Our target is UPF0201 protein DRN85_10725, from the archaeal order Methanosarcinales, possibly just one domain of it. The site we are looking at is formed by helical segments and their neighbouring loops.

Here is the target: MRLKLRVSALVYPTESKELVRRAIETLFPDLHFRETMEERGLCRIIGEGDESNLRVFHRRLREERILAAVRTVFERARGNSSLEFMLNKQAATVGVISFPADAEREPLGTIEVTIEAEELERVIDWLAPPTTERKPAFEIEL

And here is our starting binder, a nanobody, numbered sequentially along its chain: QVQLVESGGGLVQPGRSLRLSCAASGYTSDILLFAWYRQAPGKQRELVASILGDEPPHYADSVKGRFTISRDNGKNTVYLQMNSLKPEDTAVYYCNVELSNYWGQGTQVTVSS

A model of the two together, with the target as the first chain:
């Protein structure tokens, strides 16, 4: 296991828990899900997995031709051994990767992604390598 | 108080067309995500088509090229143009907005000889 993946979202009172889970699964299939209750009674669904659950996300980053922008997001969001970022919940439903600038601007919340790895730089290079003319400068395996 | 009212279903022969409509009311802000689902007897509800904002529409493989989702910019109304209908398209069709837990009554589509 080269990384630990956690993907979560709040489920607001107007939302279907099942549909929010399906939005997560569109980008991150085969996660092991559990639920918790947050303050004020909101449900949070939490999916856990590893690098195998990133296969669709990895492919979609290339298909949307957004690697350079995504690498910038990751480098600004990384710590020493963890990477945390947000995705637009509604966009995920249709398989679109969209990074909201601010969780507060998303009235129904976001999909929250946490990746923990001892070799985080390698994981970032695997997901979003540097680019030349819209192509990855290299591709690695994990 | 939000409401979703589907209409336009009916009984048609294979190869014919139907146009479904869904009126969403009770929303105070713009709706970004519209979707059509369908449910045949004994099956789970499945996504058929969706529109997110200005993004190109998305379709299930089984309907791609035959169905077209669209929306009315000035109204919270979404449509599903269903061409070249097949018996396998027989189902109750539901619209959904913003991943809502609310479902209307749906509209029955029956494709039969």
């Amino acid at each position: 296991m080269r990384l630990k993946l956690r993907v979560s979202a709040l489920v607001y009172p107007t939302e279907s828990k099942e549909l929010v889970r399906r939005a997560i699964e569109t980008l991150f299939p085969d996660l092991h899900f559990r639920e918790t209750m947050e303050e004020r009674g909101l449900c949070r669904i939490i999916g856990e997995g590893d690098e195998s659950n990133l296969r669709v996300f990895h492919r979609r980053l290339r298909e949307e031709r957004i690697l350079a922008a995504v690498r910038t997001v990751f480098e600004r969001a990384r710590g020493n051994s963890s990477l945390e970022f947000m995705l637009n919940k509604q966009a995920a439903t249709v398989g679109v990767i969209s990074f909201p600038a601010d969780a507060e601007r998303e009235p129904l919340g976001t999909i929250e992604v946490t990746i923990e790895a001892e070799e985080l730089e390698r994981v970032i290079d695997w997901l979003a390598p540097p680019t030349t003319e819209r192509k990855p400068a290299f591709e690695i395996e994990l | 108080q939000v409401q979703l009212v589907e209409s336009g279903g009916g009984l048609v022969q294979p190869g014919r067309s139907l146009r479904l409509s869904c009126a969403a009311s009770g929303y105070t802000s713009d709706i970004l995500l519209f979707a059509w689902y369908r449910q045949a007897p004994g099956k789970q509800r499945e996504l058929v088509a969706s529109i997110l904002g200005d993004e190109p529409p998305h379709y299930a493989d089984s309907v791609k090229g035959r169905f077209t989702i669209s929306r009315d910019n000035g109204k919270n109304t979404v449509y599903l143009q269903m061409n070249s209908l097949k018996p396998e398209d027989t189902a109750v069709y539901y619209c959904n907005v913003e991943l809502s837990n609310y479902w209307g009554q749906g509209t029955q589509v029956t494709v039969s000889s």

Every structure and every shift in binding that follows is a computed prediction, with no experiment to confirm it.

At the outset, the binder's CDR3 lies along the target's Pro13 to Ser16 loop and reaches Leu19 and Lys89. CDR1 and CDR2 meet the target's helix around Gln90 to Val94, while the framework touches its Leu19 and Arg22. Each round mutates the working design, meaning the best so far, and is compared with it.

## Round 1: F34M

We begin with F34M in CDR1, which is expected to help. Neither phenylalanine nor methionine keeps steady contact with the target, so the interface offers no explanation. Perhaps the flexible methionine fits better within the nanobody itself. It joins the working design.

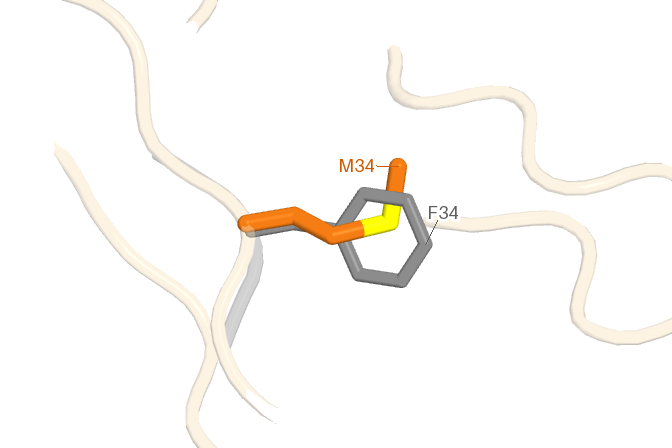
F34M, with no target residue close enough to draw; close-ups show the old side chain in gray, the new in orange and target residues in blue. Dashes in these pictures mark polar contacts in a single prediction; some don't hold up in repeat predictions, and the text doesn't count them.

## Round 2: L52Q

L52Q, in CDR2, comes out far behind in the prediction. The binder's Leu52 rests against the target's Gln90, Ala91 and Val94, and with glutamine the model cannot place the binder reliably. Presumably the amide gives up hydrophobic packing and gains nothing in exchange. Leucine stays.

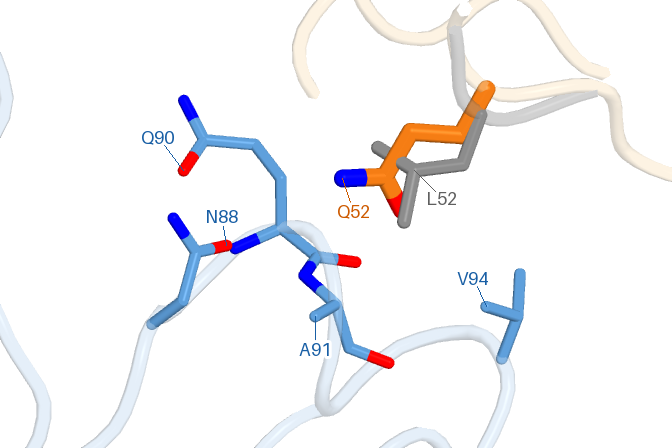
L52Q laid onto the earlier pose, beside target Asn88, Gln90, Ala91 and Val94.

## Round 3: L33F and E55G

With L33F in CDR1 and E55G in CDR2, the nanobody is more likely to bind, by the model. Phe33 covers the target's Gln90 and Thr93 as leucine did, with a broader, flatter face. Position 55 has no lasting contact before or after, and the binder's Glu98 loses its hydrogen bond to target Gln90. We cannot say which mutation earns the gain, and we keep both.

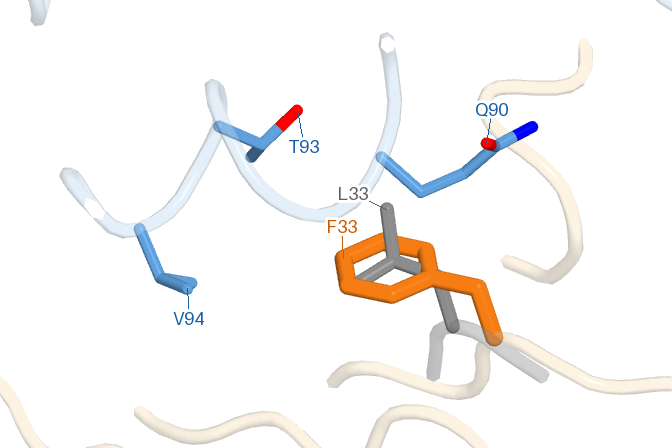
L33F beside target Gln90, Thr93 and Val94.

## Round 4: L52K and N101S

Pairing L52K in CDR2 with N101S in CDR3 is expected to hurt badly. Leu52 was packing against the target's Gln90 and Ala91. The binder's Asn101 was hydrogen-bonding to the backbone of target Pro13 and Glu15, with a further backbone-to-backbone bond to Thr14. No dependable pose remains. Either substitution could be responsible, and both are dropped.

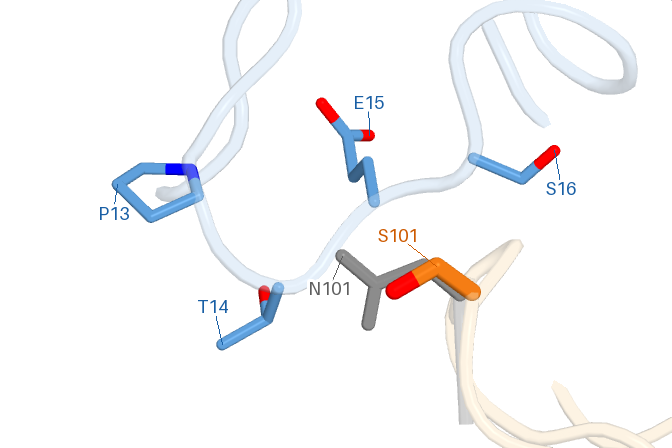
N101S beside target Pro13, Thr14, Glu15 and Ser16.

## Round 5: L99G

The CDR3 mutation L99G leaves the nanobody much less likely to bind, by the model. Leu99 makes a backbone hydrogen bond with the target's Ser16 and nestles against its Leu19, Lys89 and Gln90. With glycine, the binder's placement becomes uncertain. Removing the side chain probably empties a hydrophobic niche and loosens the loop, so we retain leucine.

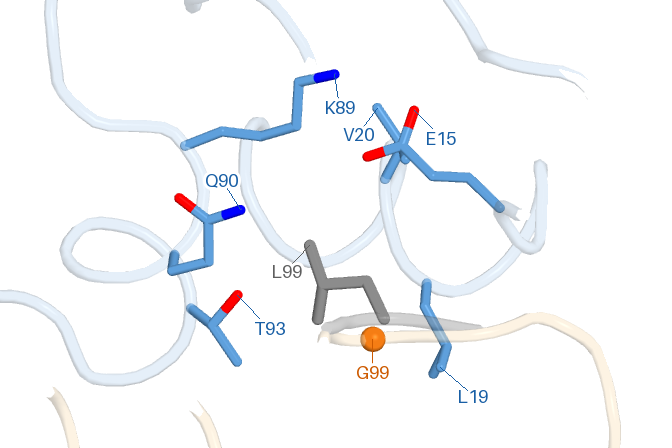
L99G laid onto the earlier pose, among target residues including Leu19, Val20, Lys89 and Gln90.

## Round 6: S50Y

Next is S50Y in CDR2, and it falls well behind in the prediction. The binder's Ser50 only grazes target Val94, and the tyrosine variant has no convincing pose. A light contact need not mean spare room, and the ring may simply be too large. Serine remains.

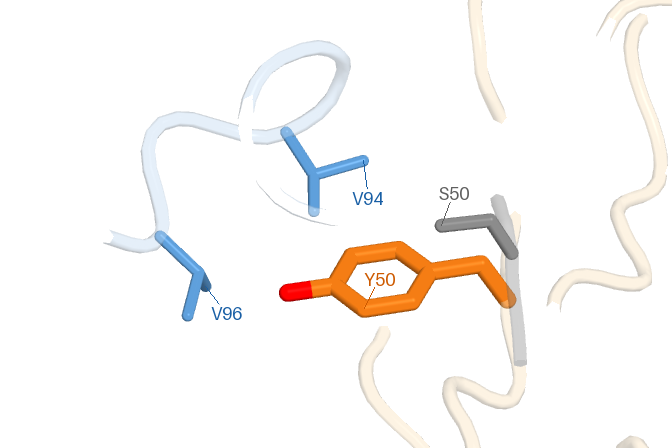
S50Y beside target Val94 and Val96.

## Round 7: L52R

L52R comes out about level in the prediction. Leucine's packing on the target's Gln90 and Ala91 gives way to a hydrogen bond with Gln90 and a salt bridge with Glu106. The binder's Glu98 also regains its bond to Gln90. Arginine's long reach seems to repay the lost packing in a way glutamine could not. With no net gain, the working design keeps Leu52.

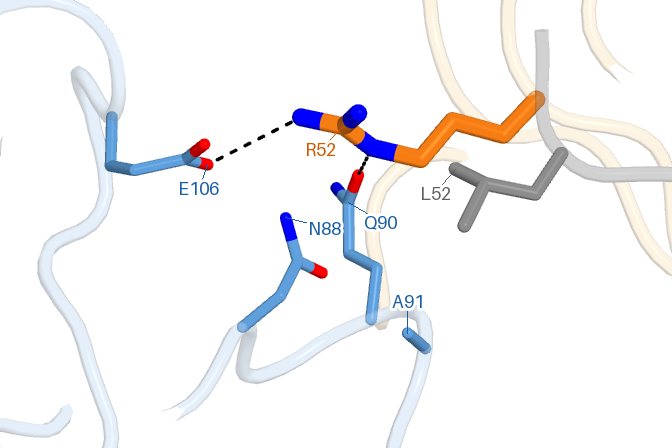
L52R beside target Asn88, Gln90, Ala91 and Glu106.

## Round 8: E98N

Back in CDR3, E98N comes out ahead in the prediction. In the working design, Glu98 merely brushes the target's Glu15, Gln90 and Leu108, whereas asparagine settles against Leu108. A shorter, neutral side chain plausibly suits that nonpolar neighbour and avoids repulsion from Glu15. We carry it forward.

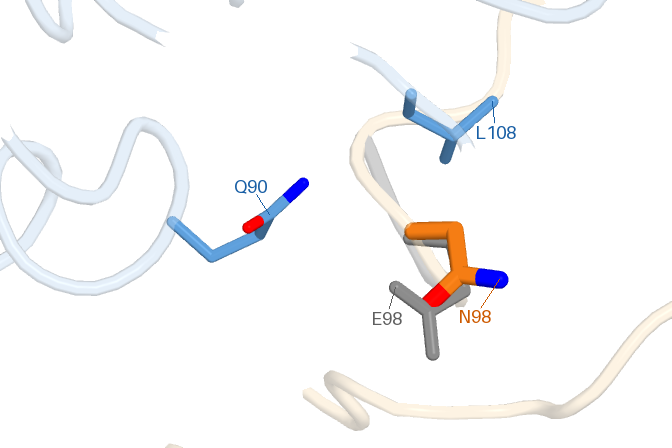
E98N beside target Gln90 and Leu108.

## Round 9: N96Y

N96Y, at the base of CDR3, is expected to hurt a great deal. The binder's Asn96 makes only glancing contact with target Leu19, and with tyrosine the model finds no trustworthy arrangement. The ring may crowd a spot that the binder's Tyr37, Leu99 and Trp103 already surround. Asparagine stays.

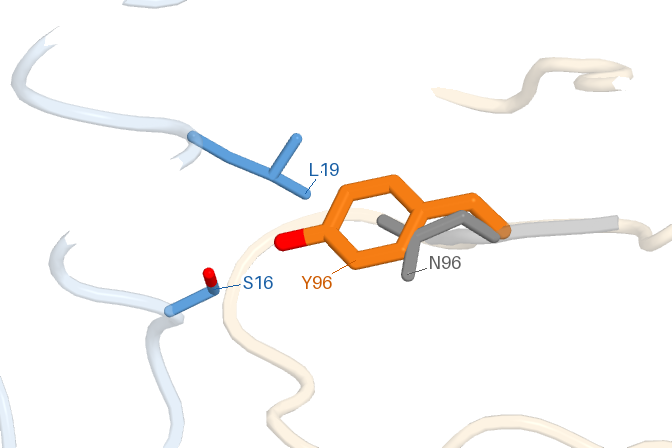
N96Y laid onto the earlier pose, beside target Ser16 and Leu19.

## Round 10: S100T

After S100T in CDR3, the design is less likely to bind, by the model. Ser100 skims the target's Thr14, Glu15, Ser16 and Leu19, while threonine forms a hydrogen bond to the Thr14 backbone. That new bond does not explain a setback, though the extra methyl may sit awkwardly in the loop. We keep serine.

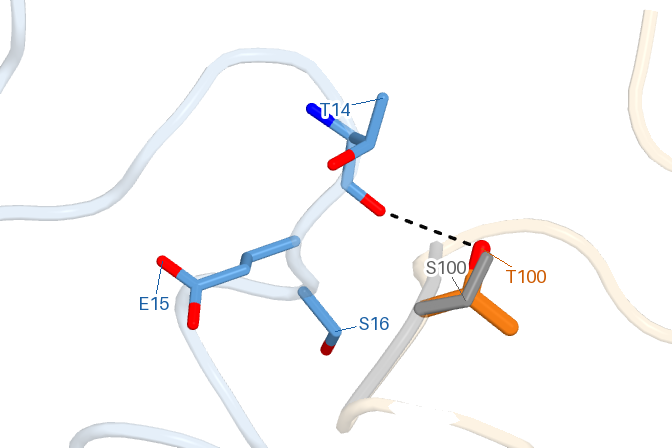
S100T beside target Thr14, Glu15 and Ser16.

## Round 11: L99W

L99W puts the design far behind in the prediction. Leucine's backbone bond to target Ser16 and its packing on Leu19 and Lys89 give way to an unresolved pose. Taken with glycine, this suggests a niche of limited size that leucine fills and tryptophan overfills. The working design is unchanged.

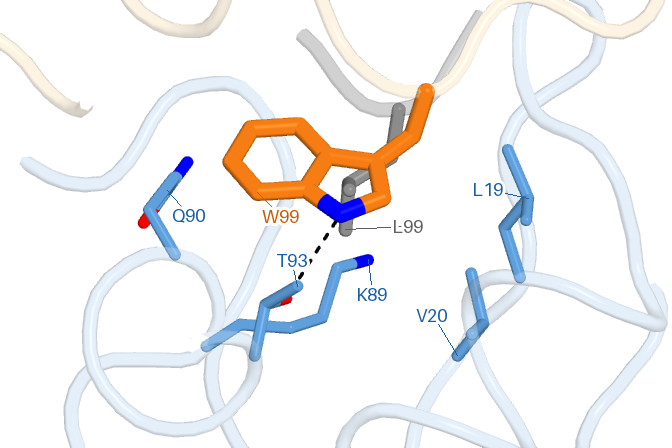
L99W among target Leu19, Val20, Lys89, Gln90 and Thr93.

## Round 12: P56T

In CDR2, P56T is expected to help. Neither residue holds a contact with the target, but over in CDR1 the binder's Leu32 now packs against target Gln90 and Leu108. Releasing proline's backbone constraint may let the loops settle differently. We adopt threonine, and in this new working design Ser100 also hydrogen-bonds to the target's Thr14 backbone.

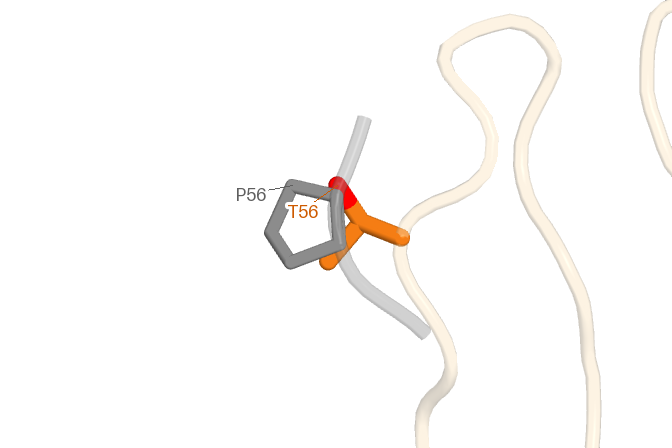
P56T, with no target residue near enough to be drawn.

## Round 13: L99S and N101I

Together, L99S and N101I make the nanobody far less likely to bind, by the model. Both CDR3 positions lose all steady contact, the pose shifts, and Ser100 lets go of target Thr14. A small polar residue replaces the leucine that packed on target Leu19, and a hydrocarbon replaces the amide that bonded to the target's loop. Either could be damaging, and we keep neither.

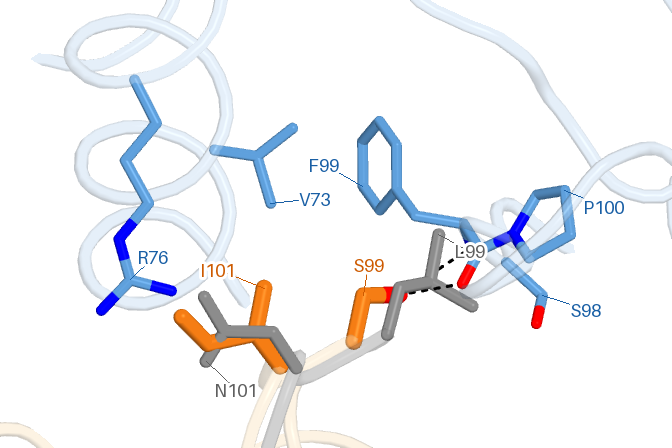
L99S and N101I, with the two binders overlaid beside the target's Val73, Arg76, Ser98, Phe99 and Pro100.

## Round 14: S100D

S100D comes out behind in the prediction. Aspartate lacks serine's hydrogen bond to target Thr14 and only skims the loop. Next door, the binder's Asn101 loses its bond to Pro13 and its packing on Thr14, although His58 picks up target Val96. The larger, charged side chain seems to unsettle the loop pairing, so serine stays.

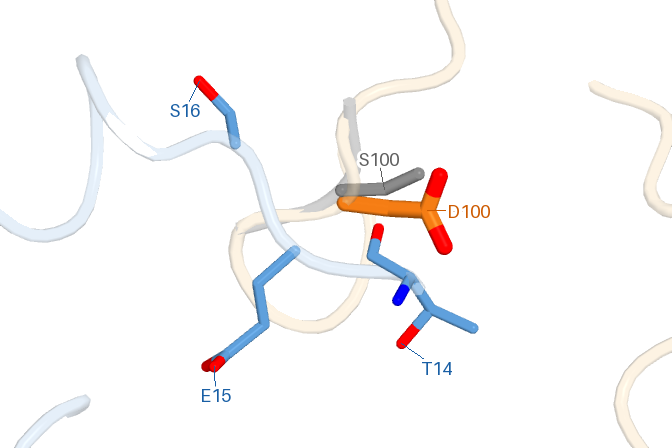
S100D beside target Thr14, Glu15 and Ser16.

## Round 15: N101P

The mutation N101P is expected to hurt severely. Proline still leans on the target's Glu15 and Ser16, but all of asparagine's hydrogen bonds vanish. Ser100 loses its bond to target Thr14, and the framework's Tyr37 and Trp103 come off target Leu19. Proline has neither a side-chain amide nor a backbone NH to donate, which probably undoes the pairing. We retain Asn101.

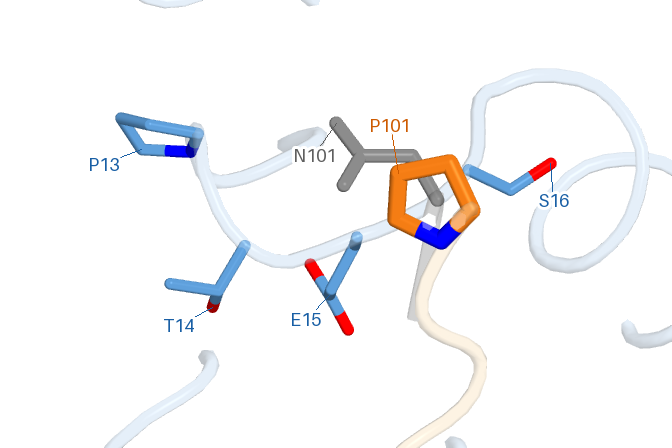
N101P beside target Pro13, Thr14, Glu15 and Ser16.

## Round 16: S100K

With S100K, the design lands far behind in the prediction. Lysine lies against target Thr14 but gives up serine's hydrogen bond to its backbone. Threonine, aspartate and lysine differ in charge yet all fare worse, which suggests this position prefers something as small as serine. Lysine is discarded.

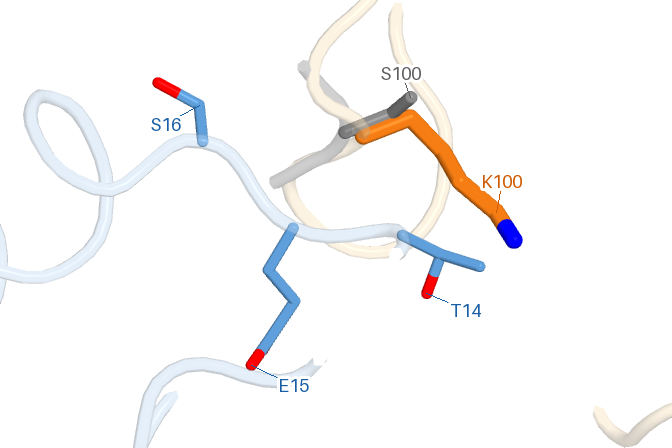
S100K beside target Thr14, Glu15 and Ser16.

## What this target wants

The best design is the one from round 12, carrying L33F, F34M, E55G, P56T and E98N. It comes out far ahead of the start in the prediction, with a confidently modelled interface.

Its sequence is: QVQLVESGGGLVQPGRSLRLSCAASGYTSDILFMAWYRQAPGKQRELVASILGDGTPHYADSVKGRFTISRDNGKNTVYLQMNSLKPEDTAVYYCNVNLSNYWGQGTQVTVSS

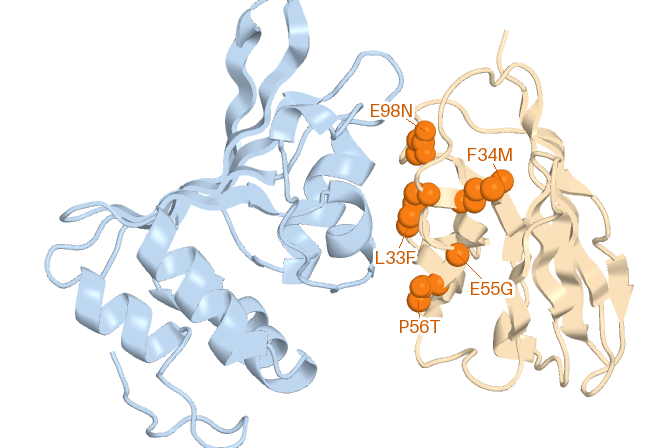
The final complex, with the target in pale blue, the binder in pale orange and side chains that differ from the start as orange spheres.

The predictions favor a CDR3 fitted closely to the target's Pro13 to Ser16 loop. That means a hydrogen-bonding asparagine at binder position 101, a small serine at 100, and a medium-sized hydrophobic leucine at 99 against target Leu19 and Lys89. At 98, neutral asparagine beside target Leu108 is preferred to glutamate.

Around the target's Gln90, the model favors hydrophobic cover from the binder's Leu32, Phe33 and Leu52, with an arginine reaching target Glu106 as an equal alternative at 52. The binder's Tyr37 and Trp103 on target Leu19, His58 on Val94 and Arg45 on Arg22 complete the interface, though we never vary them. Away from the contacts, the binder's Met34 and Thr56 are also preferred.

For predicted binding, avoid tyrosine at binder positions 50 and 96, glutamine at 52, a much smaller or larger residue at 99, anything bulkier than serine at 100, and proline at 101.